The target is the bacterial transcriptional regulator PhoP: MADEKILIIEDEKNIVELVKFNLEQEGFRVFAASRGDTGLEMALREKPALLILDLMLPEITGIEICKILRQNPKTKALPIVMLTAKGTEADKVLGLELGADDYITKPFSPRELVARVKSILRRSREKPEAELMRAGSLELDISKHELLLNNKKVGISAKEFQLLRALMGSHGRVLTREVLLEKVWGYDNSTNIATRTVDMHIGQLRKKLGKESGRIVTIKGVGYRFDND

The starting binder is a nanobody, numbered sequentially along its chain: QVQLQESGGGLVQAGGSLRLSCAASGNILSILLMGWYRQAPGKEREFVAGILRSGSPFYADSVKGRFTISRDNAKNTVYLQMNSLKPEDTAVYYCAVLAKTRSSGGRYKFYWGQGTQVTVSS

Predicted starting complex, target first:
């Protein structure tokens, strides 16, 4: 953790100074960009260990920057913490499902910021997403794109695979239908496709999970979660 | 308004090469990102390659090592050199740019071309 590079993309000077001071006290090297376009290029050039990204930048949104970074293999795994304004629910869930690792609402405690940064960096150094995800008799092999139930291969579609992976990977968190649609079917499809597509694939997936089907829990009017226990 | 003129698509045998180009025009102040997406029949549009204003390229895993993206900032043009083409590369290829125009304050927005067909026969 010491000497690791952290990039902040934030146009408000006082926020940059607060973040830089507190993180430098913890031994981090902090780089800053006041503009989204410059910050995006710095993220690729400097290869920081973590990006702190303001959602509300003048010329390009933090969500757009996050999307671009997730498409680039060099930054695809870059941990991103988004800064949001208080009272906006604008895309908080969307940002996490588009690849942000956490949100921090302004105004924020410097202590909380430091703790979240350290926690995220610690997780990113742990082994990457396991090639196998397990719950009960269910085994999802990420590298082979295969589902096993009681050690027997079960045929699932590519969308069913991605849907199950998203649910199992969210660690019991509820994913809304809109988030699942966007995460599995892509952002452009979320504006043109009814959320019923998610419900249909959940139903098909449940049929294929057999006695493990109860692990996919419907949260009425909201979405779905997965019980890993 | 940004206009994108794509060219270079066509029919080619497996193992062959094609070079796509896309010229952006309009009241453009800056183009931060130029890139290519593709959509095969019955499949969703997928990212292929992108290149930042600085010249920094990046690629989808499926095309890395076979495709090379470049841009000419003076001409606002992006190129995609596609080598060692495979039948699974068959798709409509869409040019996309993230550009800031002369509108008040200028905000970066994505603009899309109409697409060019690439067909790779076995």
């Amino acid at each position: 953790m010491a000497d690791e590079k952290i990039l902040i993309i934030e146009d408000e000077k006082n926020i940059v100074e607060l973040v830089k001071f507190n993180l430098e006290q913890e031994g981090f090297r902090v780089f800053a960009a006041s503009r989204g376009d410059t910050g995006l290029e710095m993220a690729l050039r400097e290869k920081p260990a973590l990006l702190i990204l303001d959602l509300m930048l003048p010329e390009i949104t933090g969500i757009e920057i996050c999307k671009i970074l997730r498409q680039n293999p060099k930054t695809k795994a870059l941990p991103i913490v988004m800064l949001t304004a208080k009272g906006t629910e604008a895309d908080k869930v969307l940002g996490l499902e588009l690849g942000a690792d956490d949100y921090i609402t302004k105004p924020f405690s410097p202590r909380e910021l430091v703790a979240r940064v350290k926690s995220i960096l610690r997780r990113s150094r742990e082994k990457p997403e396991a090639e196998l995800m397990r719950a009960g008799s269910l085994e999802l092999d990420i590298s082979k794109h295969e589902l096993l139930l009681n050690n027997k291969k079960v045929g699932i579609s590519a969308k069913e695979f991605q849907l199950l992976r998203a649910l199992m990977g969210s660690h019991g968190r509820v994913l809304t239908r809109e988030v699942l649609l966007e995460k599995v079917w892509g952002y452009d499809n979320s504006t043109n496709i009814a959320t019923r597509t998610v419900d249909m694939h959940i139903g098909q997936l449940r049929k294929k999970l057999g006695k493990e089907s109860g692990r996919i829990v419907t949260i009425k009017g909201v979405g779905y979660r997965f019980d890993n226990d | 308004q940004v206009q994108l003129q794509e060219s270079g698509g066509g029919l080619v045998q497996a193992g062959g090469s094609l070079r796509l180009s896309c010229a952006a025009s309009g009241n453009i102040l800056s183009i931060l990102l130029m890139g290519w997406y593709r959509q095969a029949p019955g499949k969703e549009r997928e990212f292929v390659a992108g290149i930042l204003r600085s010249g920094s390229p990046f690629y989808a895993d499926s095309v890395k090592g076979r495709f090379t993206i470049s841009r000419d900032n003076a001409k606002n043009t992006v190129y995609l050199q596609m080598n060692s083409l495979k039948p699974e590369d068959t798709a409509v290829y869409y040019c996309a740019v993230l550009a800031k125009t002369r509108s008040s304050g200028g905000r970066y927005k994505f603009y899309w071309g109409q697409g060019t067909q690439v067909t790779v026969s076995s």

The site combines acidic PhoP residues (Asp37, Glu41, Glu59, Glu64), hydrophobic ones (Leu40, Leu44, Ile60, Ile68) and a polar edge at Gln71 and Asn72. The nanobody meets it with all three CDR loops and some framework. Every structure and outcome here is computed, and none is measured.

## Trial 1: Positions 52 and 59

What do Leu52 to Ile and Tyr59 to Leu do in CDR2? Leu52 rests against PhoP's Leu44, and Tyr59 grazes its Pro73.

Result: The variant is predicted to bind more tightly and becomes the parent sequence, the base for further changes. Ile52 reaches PhoP's Glu41 as well as Leu44, while Leu59 stays peripheral. The branched isoleucine may fit better, but neither change is tested alone.

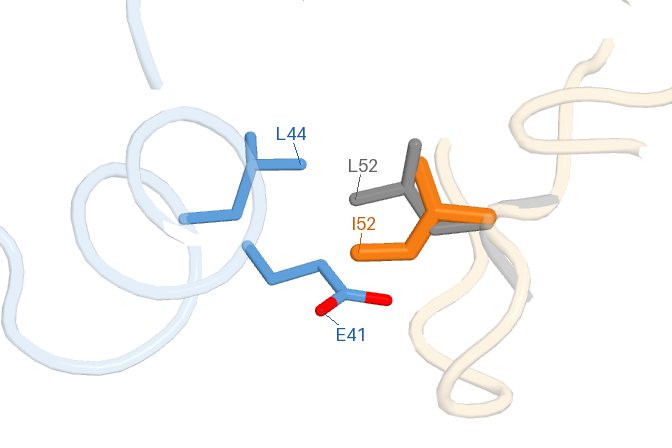
Leu52 to Ile near Glu41 and Leu44, with the old binder overlaid on the new pose, the old side chain gray, the new one orange and target residues blue. These views use one predicted model apiece and draw its polar contacts as dashes; the description keeps to bonds found in a majority of the models.

## Trial 2: Position 53

How does Arg53 to His fare? This CDR2 arginine forms salt bridges with PhoP's Asp37 and Glu41.

Result: The change is predicted to impair binding. His53 only brushes Glu41, probably because it is too short and too rarely charged to keep the bridges.

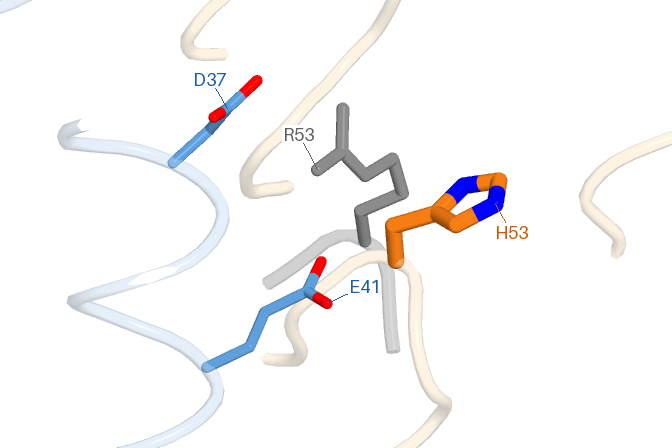
Arg53 to His beside the target's Asp37 and Glu41.

## Trial 3: Positions 53, 106 and 107

What follows from Arg53 to Asp, Gly106 to Glu and Arg107 to Glu? Arg53 pairs with PhoP's Asp37 and Glu41, while both CDR3 residues lie loosely by its Glu59.

Result: This design comes out far behind in the prediction, with no reliable pose. Adding negative charges opposite an acidic surface plausibly causes repulsion, though their separate effects are unknown.

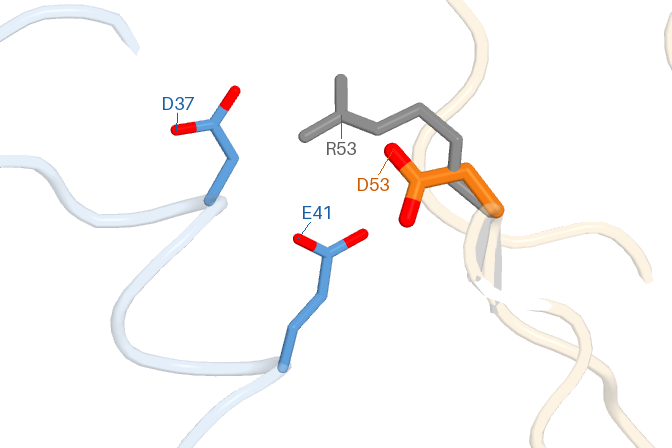
Arg53 to Asp near the target's Asp37 and Glu41, overlaid on the parent's pose.

## Trial 4: Positions 54, 100 and 107

What about Ser54 to Ile, Lys100 to Arg and Arg107 to Lys? Ser54 skims PhoP's Glu41, and Arg107 skims the loop around its Glu59. Lys100, in CDR3, packs and pairs with Glu59, close to the target's like-charged Arg35.

Result: The variant is expected to be a weaker binder. Ile54 packs against Glu41, Lys107 hydrogen-bonds to the backbone of PhoP's Pro58, and Arg100 keeps the salt bridge but not the packing. The binder's Ile52 and Arg53 also lose some packing, so the new isoleucine may disturb CDR2, but no single cause is isolated.

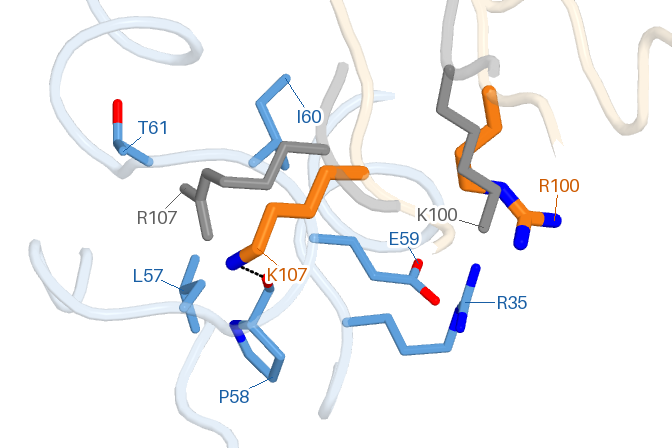
Lys100 to Arg and Arg107 to Lys with the target's Arg35 and Leu57 through Thr61.

## Trial 5: Position 58

What does Phe58 to Asn do? This CDR2 ring lies against PhoP's Asn72.

Result: Binding is predicted to be much weaker, and no pose can be trusted. A small polar amide probably cannot replace the ring's nonpolar surface.

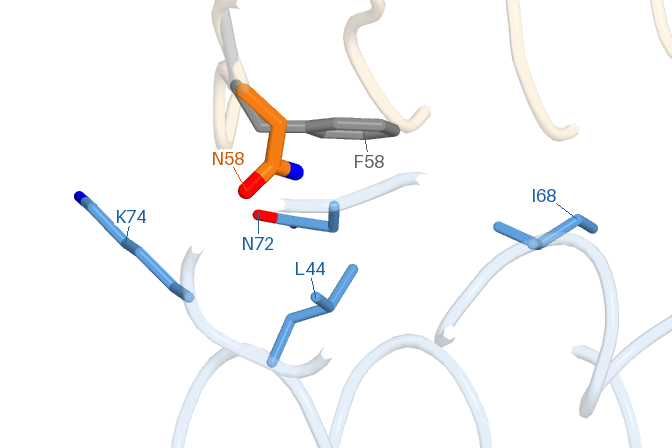
Phe58 to Asn near the target's Leu44, Ile68, Asn72 and Lys74, overlaid on the parent's pose.

## Trial 6: Position 107

How does Arg107 to Asn compare? The arginine makes only glancing contact with PhoP's Leu57, Glu59, Ile60 and Thr61.

Result: The variant is predicted to bind more weakly. Asn107 just brushes Glu59, and the binder's Arg53 loses its packing on the target's Asp37. Positive charge may help near this acidic surface even without a salt bridge.

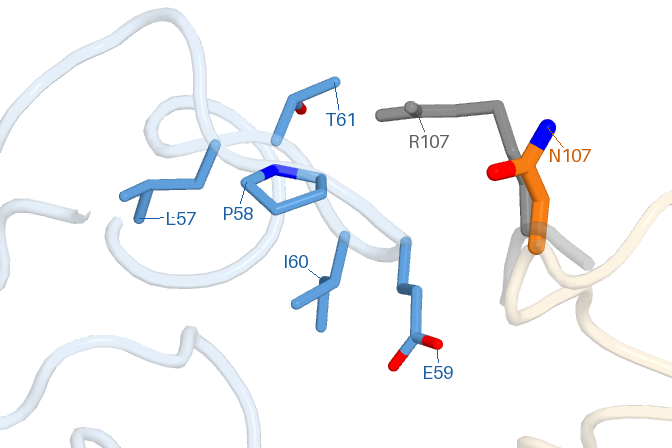
Arg107 to Asn beside the target's Leu57 through Thr61.

## Trial 7: Position 58

What happens with Phe58 to His, which puts a different ring against PhoP's Asn72?

Result: The change is predicted to impair binding severely, leaving no dependable pose. Histidine, like asparagine, is smaller and more polar than phenylalanine, which suggests that nonpolar bulk matters more here than having a ring.

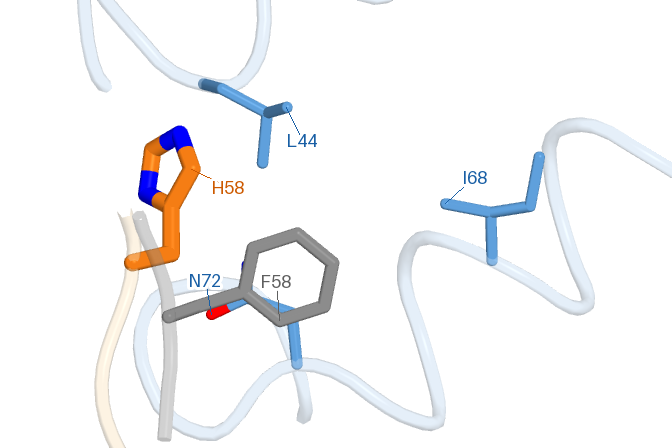
Phe58 to His near the target's Leu44, Ile68 and Asn72.

## Trial 8: Positions 53, 98 and 107

What comes of Arg53 to Ile, Leu98 to Arg and Arg107 to Phe? Arg53 bridges PhoP's Asp37 and Glu41, Leu98 in CDR3 lightly touches its Ile60 and Ile68, and Arg107 sits by its Glu59.

Result: The design is expected to be a far weaker binder and has no convincing pose. It removes positive charges facing acids and puts one beside hydrophobic residues, and any of these changes could contribute.

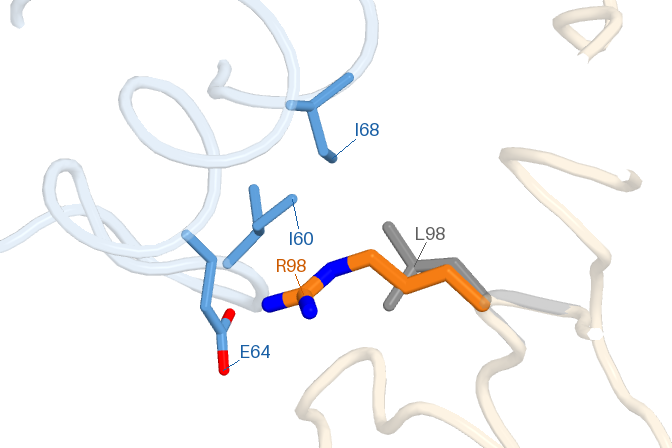
Leu98 to Arg near the target's Ile60, Glu64 and Ile68, overlaid on the parent's pose.

## Trial 9: Position 110

What is the effect of Phe110 to Tyr? This CDR3 phenylalanine has no consistent contact with PhoP.

Result: The variant comes out far ahead in the prediction and becomes the parent sequence. Tyr110 packs against PhoP's Glu64, and the binder's Phe58 regains a contact with the target's Gln71 that was lost in trial 1. The added hydroxyl likely gives the ring a polar partner in Glu64, and later models show a hydrogen bond between these residues.

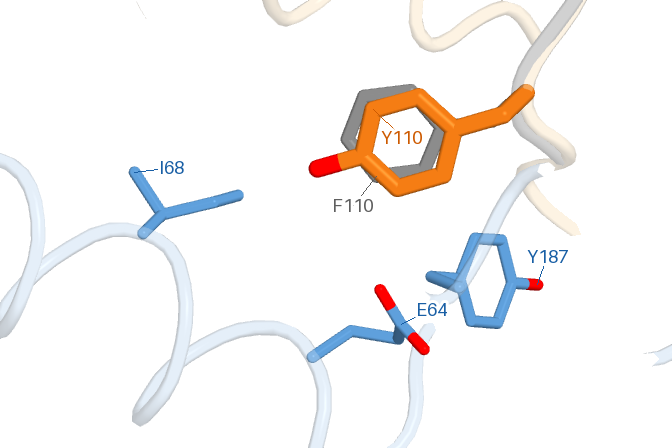
Phe110 to Tyr near the target's Glu64, Ile68 and Tyr187, with the old binder overlaid on the new pose.

## Trial 10: Position 107

What does Arg107 to Lys do alone? In the current parent, the arginine hydrogen-bonds to the backbone of PhoP's Pro58.

Result: Predicted binding is essentially unchanged, and the parent keeps arginine. Lys107 drops the hydrogen bond and only grazes the target's Glu59. Taken with the asparagine result, this suggests that charge matters more than that bond.

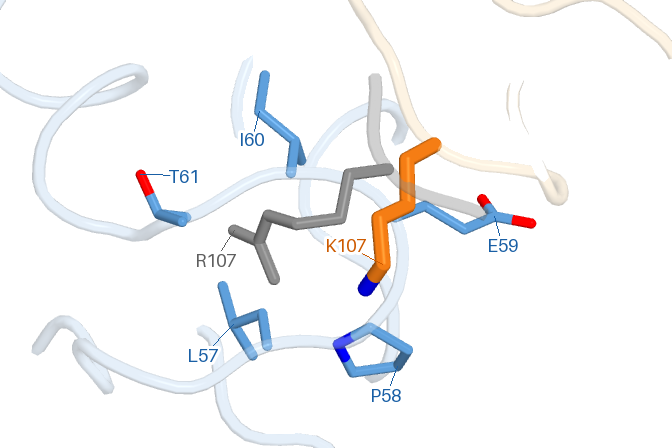
Arg107 to Lys beside the target's Leu57 through Thr61.

## Trial 11: Positions 54, 57 and 58

How do Ser54 to Asn, Pro57 to Thr and Phe58 to Met work together in CDR2? Ser54 skims PhoP's Glu41, Pro57 has no lasting contact, and Phe58 lies against its Gln71 and Asn72.

Result: The set is predicted to improve binding and is carried into the parent sequence. Asn54 hydrogen-bonds with Glu41 through backbone atoms, Thr57 brushes PhoP's Lys74, and Met58 packs against its Ile68 and Asn72. The binder's Ser56 and Asp61 also gain contacts with the target's Leu44 and Pro73, respectively. Methionine plausibly preserves the nonpolar bulk at 58, but the gain belongs to the group.

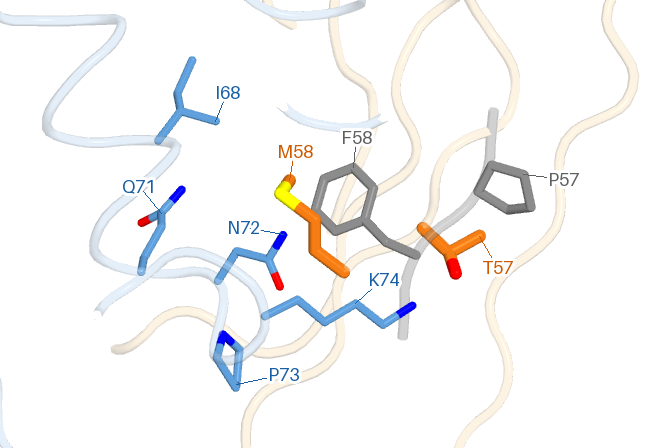
Phe58 to Met and Pro57 to Thr with the target's Ile68 and Gln71 through Lys74.

## Trial 12: Positions 53 and 110

What about Arg53 to Lys with Tyr110 to His? Arg53 packs and pairs with PhoP's Asp37 and Glu41, while Tyr110 packs and hydrogen-bonds with its Glu64.

Result: The variant is predicted to bind much more weakly. His110 retains the Glu64 contacts, but Lys53 only grazes Glu41. The binder also loses Asn54's backbone hydrogen bond and a salt bridge from Asp61 to PhoP's Lys76. Lysine may lack the broad tip needed to span both acids, although a cost from His110 cannot be excluded.

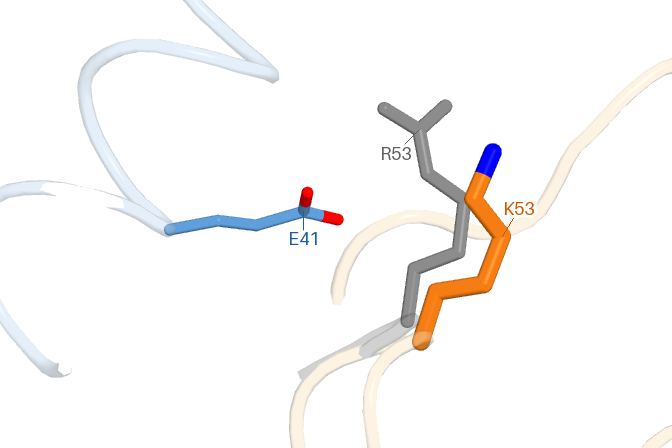
Arg53 to Lys near the target's Glu41, with the old binder overlaid on the new pose.

## Trial 13: Positions 33 and 108

What follows from Leu33 to Val and Tyr108 to Asn? Leu33, in CDR1, rests on PhoP's Ile68. Tyr108, in CDR3, packs against its Asp37, Glu59 and Ile60, hydrogen-bonds to Asp37, and pairs backbones with Glu59.

Result: The design falls far behind in the prediction, without a reliable pose. Both side chains shrink, so lost packing at either position could be responsible.

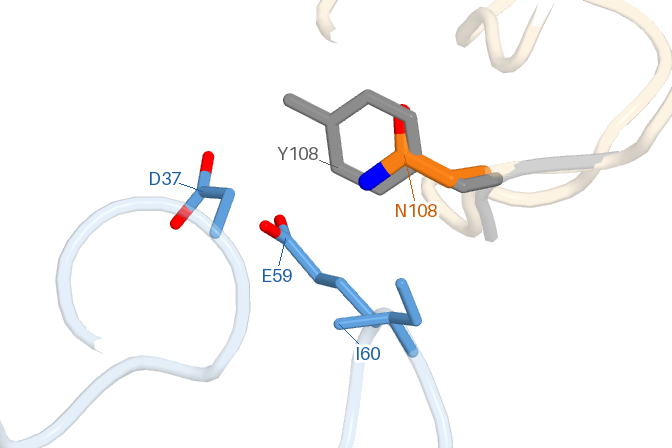
Tyr108 to Asn near the target's Asp37, Glu59 and Ile60, overlaid on the parent's pose.

## Trial 14: Position 108

How does Tyr108 to Gln fare alone, given the tyrosine's contacts with PhoP's Asp37, Glu59 and Ile60?

Result: This variant is expected to be a much weaker binder, with no credible pose. Glutamine can form hydrogen bonds, but probably cannot match tyrosine's reach and flat packing surface.

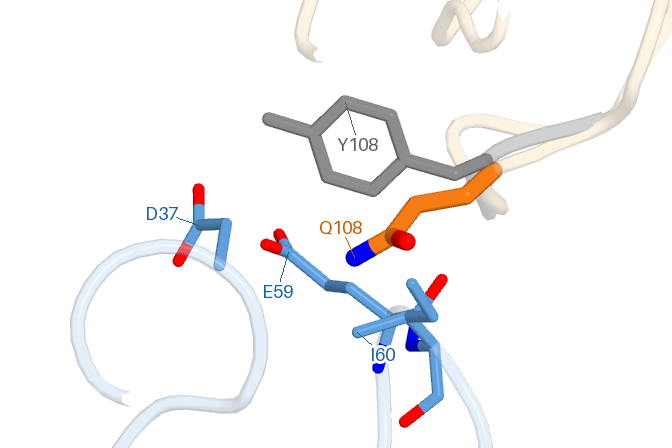
Tyr108 to Gln near the target's Asp37, Glu59 and Ile60, overlaid on the parent's pose.

## What PhoP wants from a binder

The best design comes from trial 11 and carries Ile52, Asn54, Thr57, Met58, Leu59 and Tyr110. Its interface is modelled with confidence, and it is predicted to bind far more tightly than the starting nanobody.

Its sequence is: QVQLQESGGGLVQAGGSLRLSCAASGNILSILLMGWYRQAPGKEREFVAGIIRNGSTMLADSVKGRFTISRDNAKNTVYLQMNSLKPEDTAVYYCAVLAKTRSSGGRYKYYWGQGTQVTVSS

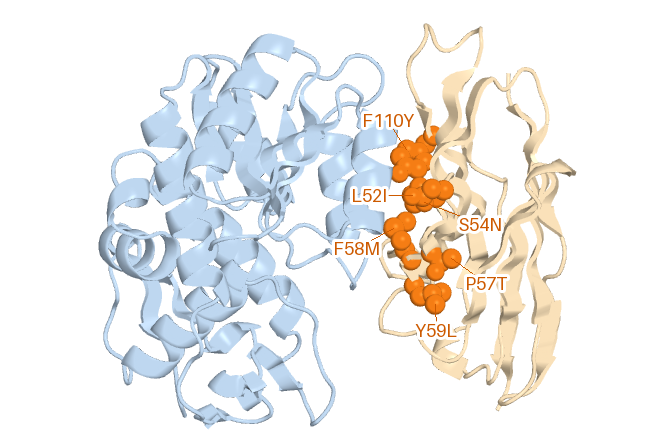
The final complex, with the target pale blue, the binder pale orange and side chains that differ from the start as orange spheres.

The predictions favor positive charge opposite PhoP's acids: arginine at binder position 53 for Asp37 and Glu41, and arginine or lysine at 107. Lys100 also pairs with the target's Glu59. They favor tyrosine at 108, against PhoP's Asp37, Glu59 and Ile60, and at 110, against its Glu64.

Binder position 58 appears to need a sizeable nonpolar side chain, such as phenylalanine or methionine, by the target's Ile68 and Asn72. Ile52 on PhoP's Leu44 and Asn54 on its Glu41 are supported only as parts of combined changes. The binder's Leu32, Leu33, Tyr37, Phe47 and Asp61 also make contacts, though none is tested alone.

The predictions argue against replacing Arg53, putting smaller polar residues at 58 or 108, neutralizing 107, or turning acidic side chains toward PhoP's acidic patch.